Fitting a minibinder to the small subunit of carbon monoxide dehydrogenase

An arginine projects from a short strand of the target, offering a positive charge, hydrogen bond donors and a long carbon stem to a site rich in leucine and cysteine. The target is a bacterial CoxS/CutS-like protein, the small subunit of aerobic-type carbon monoxide dehydrogenase, and its partner is a 72-residue minibinder. All structures here are predictions, and every change in binding is a computational model's judgment of them, not a measurement.

Target sequence: MGEIEKISLWVIVNGVVHEDLVDPRLLLSDYLRINLGLTGTHVGCEHGVCGSCTILVDGASSRSCLMLAVQANGLEICTVESLGSPDNLNPLQKAFNENHGLQCGFCTPGMLMTSTEMLQKYPLKTDEEIRELLSGNLCRCTGYQGIVDAVRECARKRDAGVISIEDISPRTERSL

Starting binder: QTMKEAVEEFMKKAENTSYKQFEKDIRDFLIDLVDKFYTPENQEEFLKSLKEMYKEFQPLYEKLEYDYEYNQ

Structure prediction before any mutation:
Amino acid sequence: MGEIEKISLWVIVNGVVHEDLVDPRLLLSDYLRINLGLTGTHVGCEHGVCGSCTILVDGASSRSCLMLAVQANGLEICTVESLGSPDNLNPLQKAFNENHGLQCGFCTPGMLMTSTEMLQKYPLKTDEEIRELLSGNLCRCTGYQGIVDAVRECARKRDAGVISIEDISPRTERSL
Amino acid sequence: QTMKEAVEEFMKKAENTSYKQFEKDIRDFLIDLVDKFYTPENQEEFLKSLKEMYKEFQPLYEKLEYDYEYNQ
Repeated sequence: MGEIEKISLWVIVNGVVHEDLVDPRLLLSDYLRINLGLTGTHVGCEHGVCGSCTILVDGASSRSCLMLAVQANGLEICTVESLGSPDNLNPLQKAFNENHGLQCGFCTPGMLMTSTEMLQKYPLKTDEEIRELLSGNLCRCTGYQGIVDAVRECARKRDAGVISIEDISPRTERSL
Repeated sequence: QTMKEAVEEFMKKAENTSYKQFEKDIRDFLIDLVDKFYTPENQEEFLKSLKEMYKEFQPLYEKLEYDYEYNQ
């Protein structure tokens, strides 16, 4: 195939507008990691860790390694970098840390993004429901039960009014 | 060959693939679709077609992930 003319991409990533010229063959995961330097998104299928490339696209979990960058044109993307910082973790990140869900850093970004969507959209009343919704994010390193425990903790706190949905949602201020 | 025909052909082959091979195949297929069918003039229609294609892939992808997770 010959050279393909680059096209304009307009996308909001972690609250920042980006306008770039991109090869229409560029994968979204490569755009995020290489063009924007957002390396918190991992591509893990070759390492047996599927779902590690999960991000939020307009608030819905999507696998960035199975999307072209141009598919995100006009949309808003949130990656793990938008959830918090080392000095200001959100409650879900704290729960992952406290429940030993961070044993392997490779799967954690995808697990956090999936868990964020779950807390926003689902009752999460039982561990069975939590496991079912997480099943698309494989973790072979350990800590899967720790991730379930962390999500359950946050769901209980959400239901009790101790934390709000906004507390665990991507941040728009410069905490990133 | 139309894009719809290419997608249908890909889906038929994918029914007999492994999870790891399916992910590699879908990425290569997306690039092939761009090479064969994308122009700047048809961008909106091309992206709409990709969105519909992804909806068709999702159930198969989820089944293959489930099989991989519980058989590994």

At the start, binder Y61 hydrogen bonds to that arginine, R63, and lies against target L66. On the same third helix, binder L47 and L50 meet the target's V70 and Q71 region. From the second helix, binder E23 touches target C45, while I31, V34 and D35 gather around target R25.

The first variant changes I to V at position 26 and Y to R at position 66, and is predicted to bind better. On the second helix, V26 settles against target L66, which the larger isoleucine only grazes. On the third, R66 just reaches target S135, where the tyrosine has no lasting partner. Binder L30 also gains contact with target M67. Either mutation could be responsible, and both enter the working design, the best sequence so far.

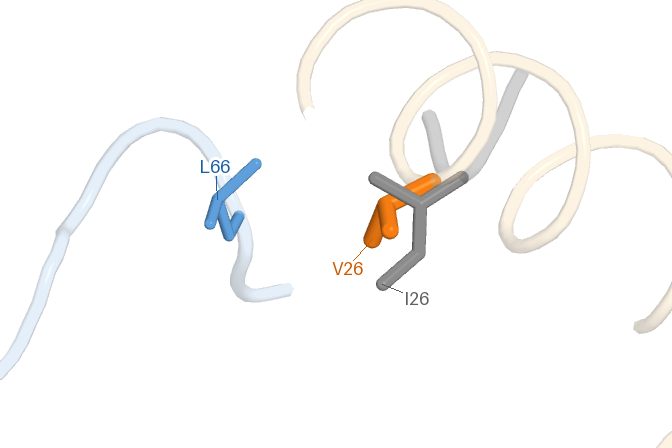
I to V at position 26 beside target L66, with the old side chain gray, the new one orange and the target blue. In every panel, a dashed line is a polar contact in that particular model; the text counts only contacts that most of the models share.

Changing K to R at position 51 and E to Y at position 69 is predicted to boost binding. The lysine has no steady partner, whereas R51 hydrogen bonds to the backbone of target Q71 and N73. Y69 keeps the glutamate's contact with target L138 and adds R140, plausibly because a ring offers more packing surface. Although binder Y61 loses its hydrogen bond to target R63, both mutations are kept.

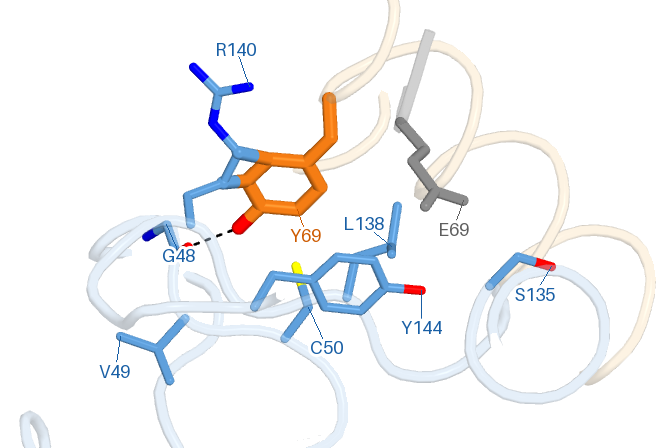
E to Y at position 69, with target residues including C50, L138 and R140.

A variant with L to N at position 30 and E to H at position 62 underperforms in silico and is dropped. L30 rests on target M67 and L68, while N30 gives up M67 and hydrogen bonds to target Q71. Position 62 moves from target G136 to S61, the binder shifts, and R51 loses its backbone bonds. The new polar contacts apparently do not repay these losses.

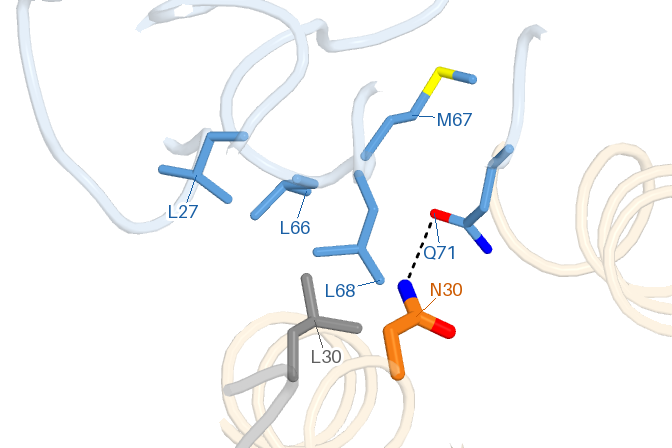
L to N at position 30, near target M67, L68 and Q71.

Y to L at position 19 with Q to S at position 43 is predicted to diminish binding. Y19, in a binder loop, brushes target V49 and C50, and Q43 lies against target I7. Neither replacement holds a contact, probably for lack of reach, so the working design stays as it is.

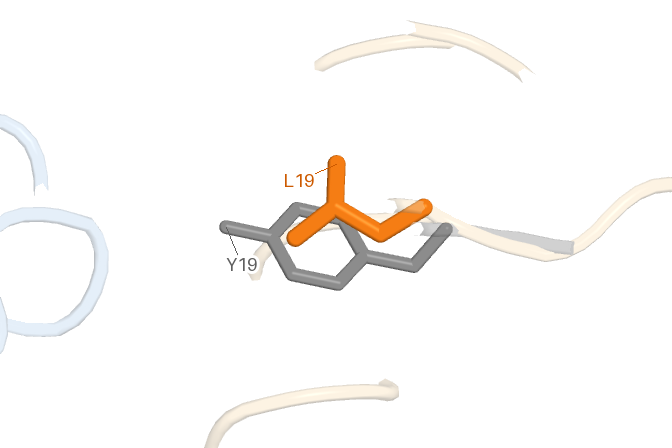
Y to L at position 19, with the old binder laid onto the new pose.

With L to F at position 50 and E to D at position 65, the binder is predicted to bind far worse. F50 adds contact with target L68 but loses a backbone hydrogen bond to Q71. E65 touches target C50, bonds to the G51 backbone and forms a salt bridge with R63. Aspartate, one carbon shorter, merely skims target S135, G136 and L138, suggesting that the same charge is of little use without the length. Neither mutation is kept.

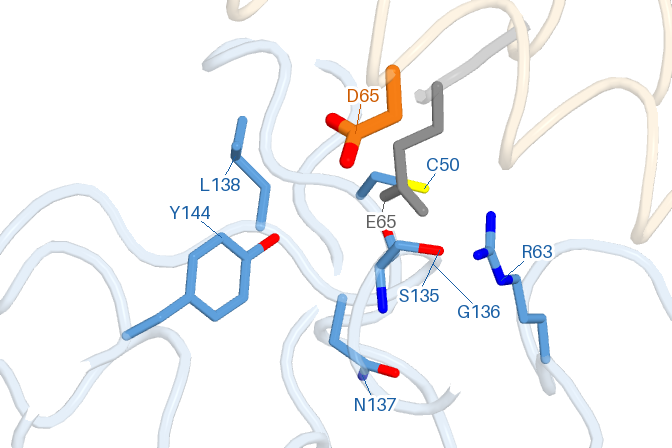
E to D at position 65, among target C50, R63, S135, G136 and L138.

K to R at position 20 and I to T at position 31 leave predicted binding about the same. Position 20 trades a glancing contact with target G48 for one with E46. Threonine, branched like isoleucine, still leans on target R25. The working design retains K20 and I31.

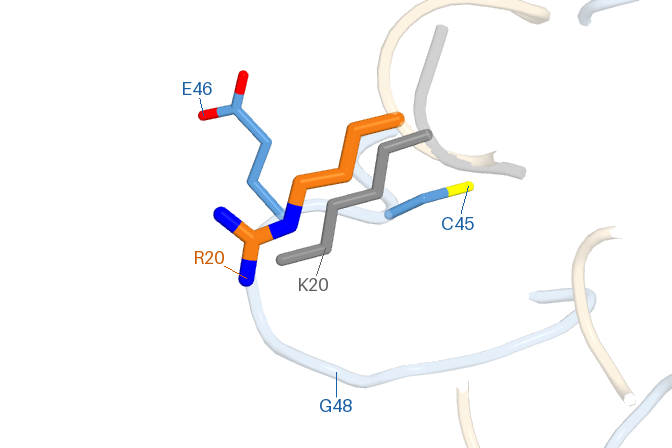
K to R at position 20, near target C45, E46 and G48.

Next, L to H at position 30 and Q to F at position 72 are predicted to diminish binding sharply, and are discarded. In the working design, L30 covers target M67 and L68, and Q72 hydrogen bonds to target R140. The variant cannot be placed reliably, so its contacts are unknown. A polar ring may suit the oily patch poorly, and phenylalanine's side chain cannot supply the hydrogen bond.

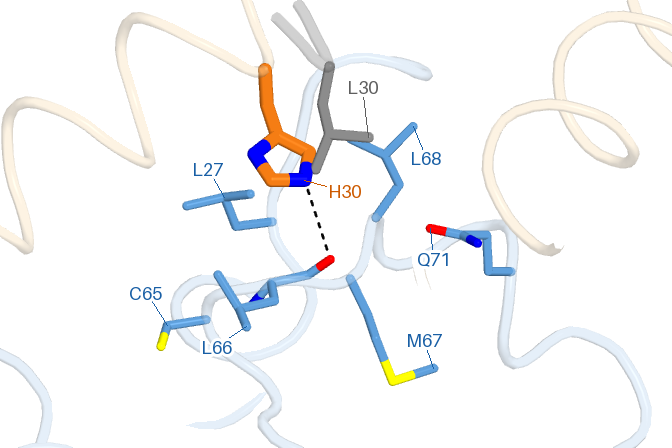
L to H at position 30, with target L27, L66, M67 and L68.

Pairing L to F at position 30 with E to Q at position 62 underperforms heavily in silico. No dependable arrangement emerges to show what becomes of L30's packing or E62's contact with target G136. Phenylalanine is hydrophobic too, so size and shape may matter at position 30, though the lost charge at 62 could contribute. The pair is set aside.

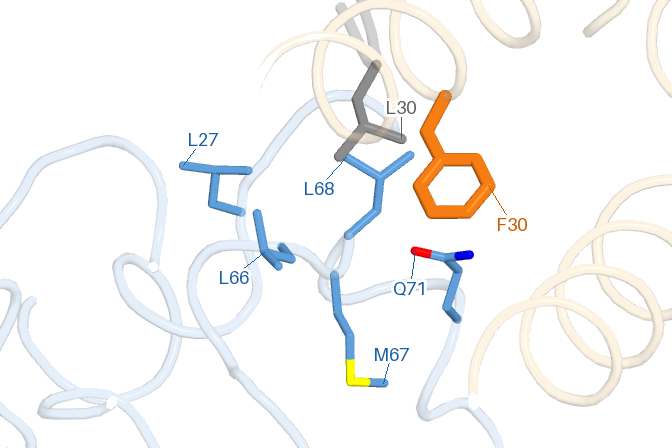
L to F at position 30, with target M67, L68 and Q71.

The variant carrying E to N at position 23 and L to F at position 47 is predicted to bind much worse. E23 normally lies against target C65, and L47 against target V70. Shortening one and enlarging the other may disturb both helices, but the modelled complex is too uncertain to say. The working design is unchanged.

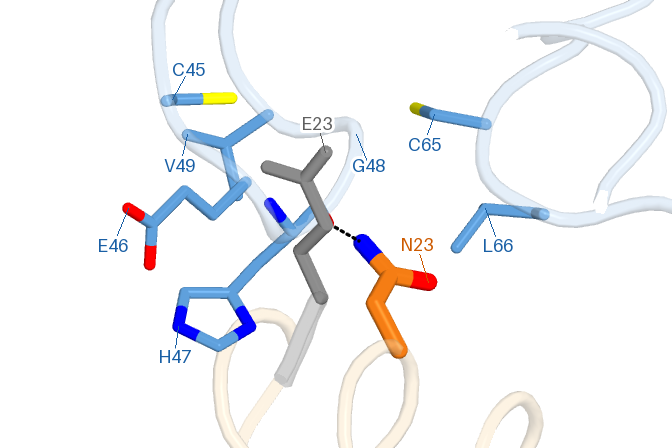
E to N at position 23, near target C45, C65 and L66.

R to N at position 51 together with Y to Q at position 61 outperforms the working design in silico. N51 replaces the arginine's backbone bonds with a hydrogen bond to target Q71. Q61 preserves the tyrosine's packing against target R63 and L66 and restores a hydrogen bond to R63, for which an amide oxygen is a natural acceptor. Binder F22 also meets target L66, and binder L50 meets target L68. Both mutations carry forward.

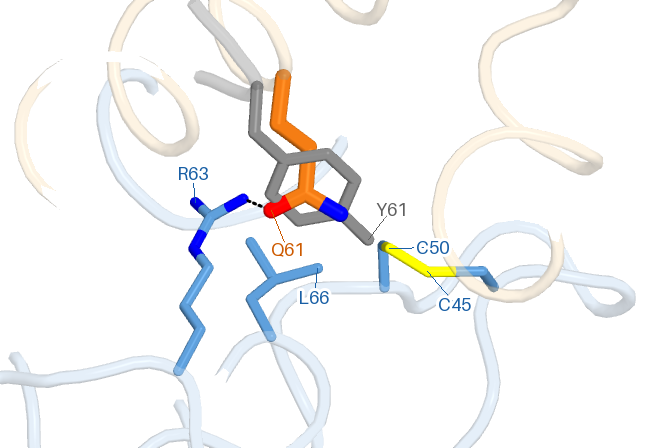
Y to Q at position 61, with target C45, C50, R63 and L66.

Y to M at position 54 and Q to R at position 61 are predicted to diminish binding greatly. Y54 spreads over target S62, L66 and M67 and bonds to the R63 backbone, whereas methionine only grazes L66 and Q71. R61 puts a positive charge beside target R63, and the binder shifts. Lost packing and repulsion are both likely costs, and neither mutation stays.

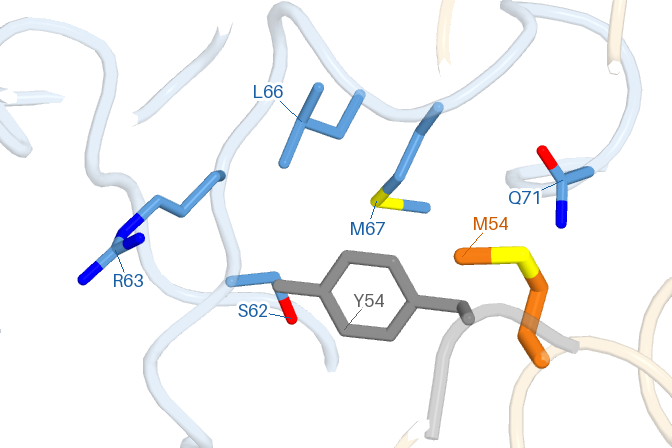
Y to M at position 54, with target S62, R63, L66, M67 and Q71.

After E to I at position 65 and Y to K at position 70, the binder is predicted to bind better. By this stage E65 rests only on target L138, while I65 fits against C50, G136 and L138, a largely nonpolar surface. Binder F57 gains target L66, and binder R66 hydrogen bonds to target S135. Position 70 has no stable contact either way, which points to isoleucine as the likelier cause without proving it. Both join the working design.

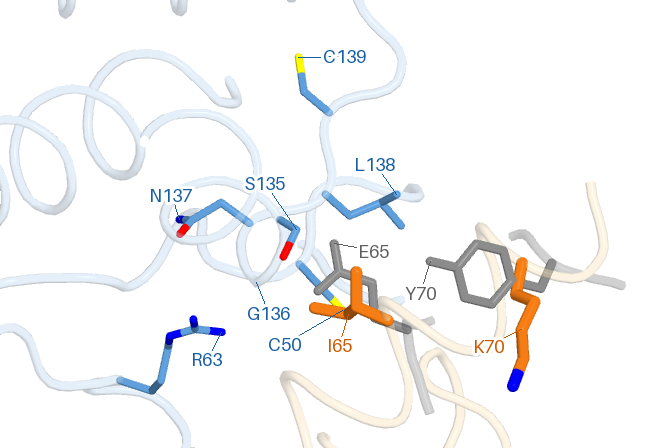
E to I at position 65 and Y to K at position 70, with target residues including C50, G136 and L138.

Combining L to H at position 30 with L to E at position 47 underperforms severely in silico, and the pair is rejected. The leucines cover target M67, L68 and V70, and without them the model finds no convincing placement. Burying polar or charged groups against that hydrophobic surface is probably costly.

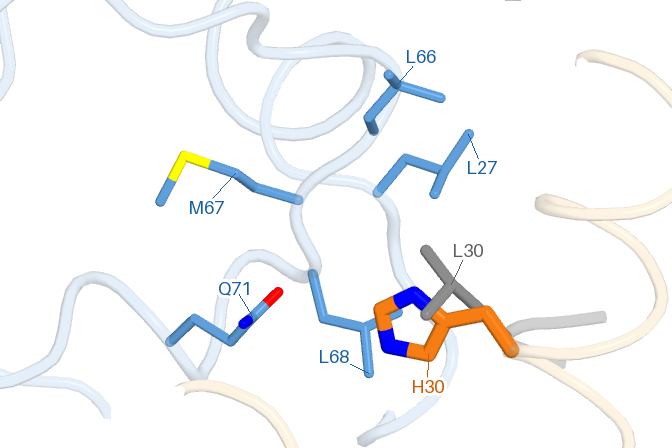
L to H at position 30, beside target L66, M67, L68 and Q71.

A variant with I to L at position 31 and N to R at position 51 is predicted to bind far worse and is not kept. L31 still touches target R25, but R51 lies against target L75 and lacks the asparagine's bond to Q71. Binder E23 also loses its bond to the target C45 backbone. Arginine at 51 belongs to an earlier improvement, so its value may depend on the surrounding residues.

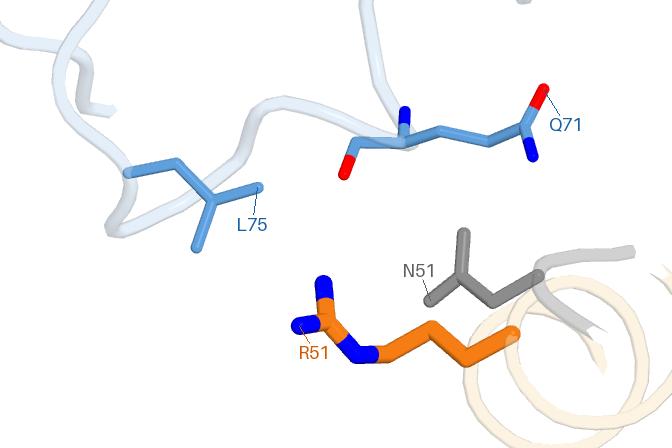
N to R at position 51, with target Q71 and L75.

L to A at position 50 plus Q to N at position 58 is predicted to diminish binding. Alanine keeps the contact with target Q71 but no longer reaches L68. Position 58 leaves target R63 to hydrogen bond with S62 and the S61 backbone. The binder shifts, and its Y19 loses target C50 and L138. The added bonds seem not to offset the lost packing, and the working design stands.

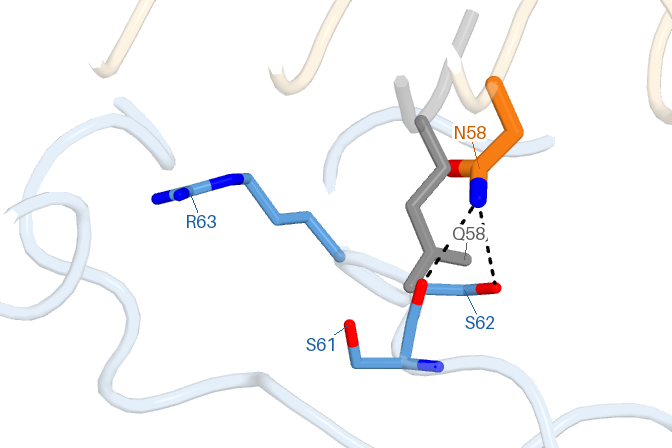
Q to N at position 58 near target S61, S62 and R63, with the old binder laid onto the new pose.

With E to M at position 23 and N to R at position 51, the design underperforms by a wide margin in silico. E23 sits against target C45 and C65 and bonds to the C45 backbone, while methionine meets L66 instead. R51 exchanges target Q71 for L75 and the N73 backbone. Losing both polar anchors may explain why the binder moves. Neither mutation is adopted.

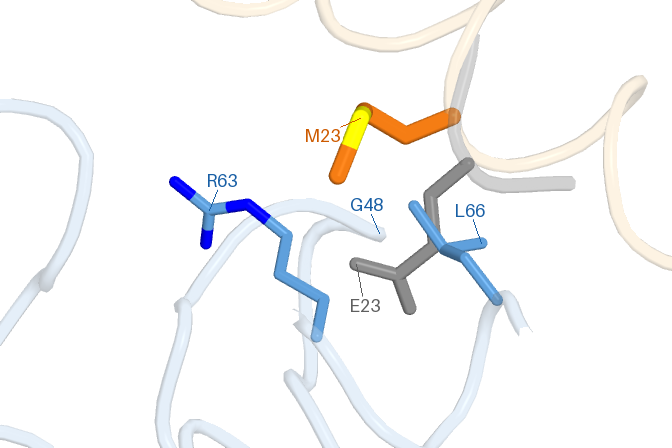
E to M at position 23 near target G48, R63 and L66, with the old binder laid onto the new pose.

E to V at position 23 and Y to W at position 38 are predicted to diminish binding steeply. Valine touches target C45 and L66, but its side chain cannot make the glutamate's hydrogen bond. W38 keeps the tyrosine's contacts with target I4, I7 and P24 and adds E5. Meanwhile binder Y19, F22 and L50 lose target L138, L66 and L68 respectively, which may outweigh that addition. Both mutations are dropped.

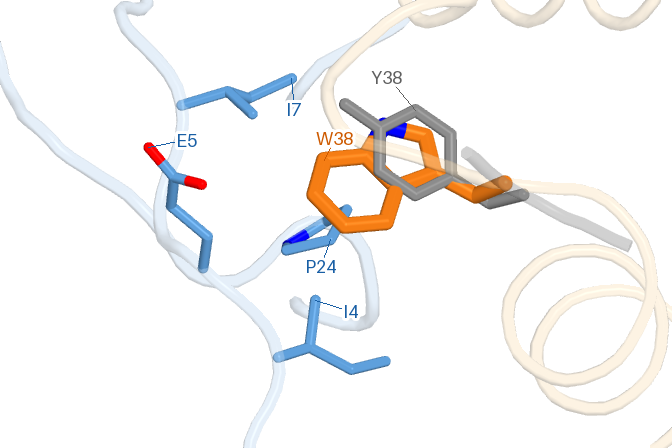
Y to W at position 38, with target I4, E5, I7 and P24.

The best design overall carries V26, N51, Q61, I65, R66, Y69 and K70. It is predicted to bind far better than the start, with a confidently modelled interface.

Final binder: QTMKEAVEEFMKKAENTSYKQFEKDVRDFLIDLVDKFYTPENQEEFLKSLNEMYKEFQPLQEKLIRDYYKNQ

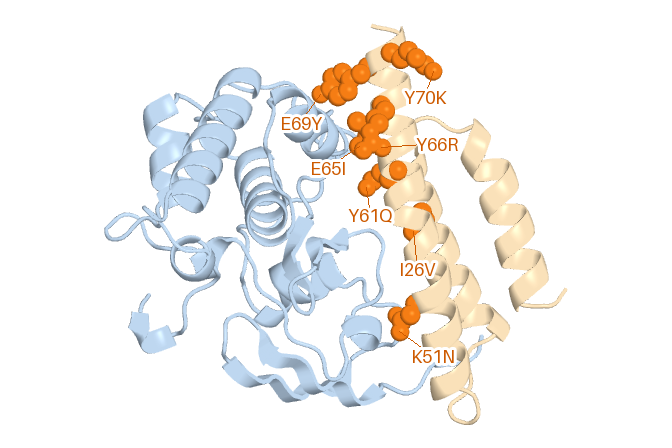
The final complex, with the target pale blue, the binder pale orange and side chains that differ from the start as orange spheres.

Because the mutations come in pairs, preferences at single positions are inferences. The predictions favor a hydrophobic center: binder F22, V26, Y54 and F57 around target L66, with leucines at 30, 47 and 50 covering target M67, L68 and V70. On one flank, binder Y19, I65, Y68 and Y69 gather on target L138. On the other, binder Y38 covers target I4, I7 and P24, and binder D35 pairs with target R25.

They also favor polar side chains of suitable reach. Target R63 takes a hydrogen bond from binder Q61 and a salt bridge from E62. Binder E23 bonds to the target C45 backbone, N51 to target Q71, and R66 to target S135 and E132. What fares poorly in the model is a polar or aromatic replacement for binder L30 or L47, a positive charge facing target R63, the loss of E23, or trimming the side chains at 19, 50 and 54.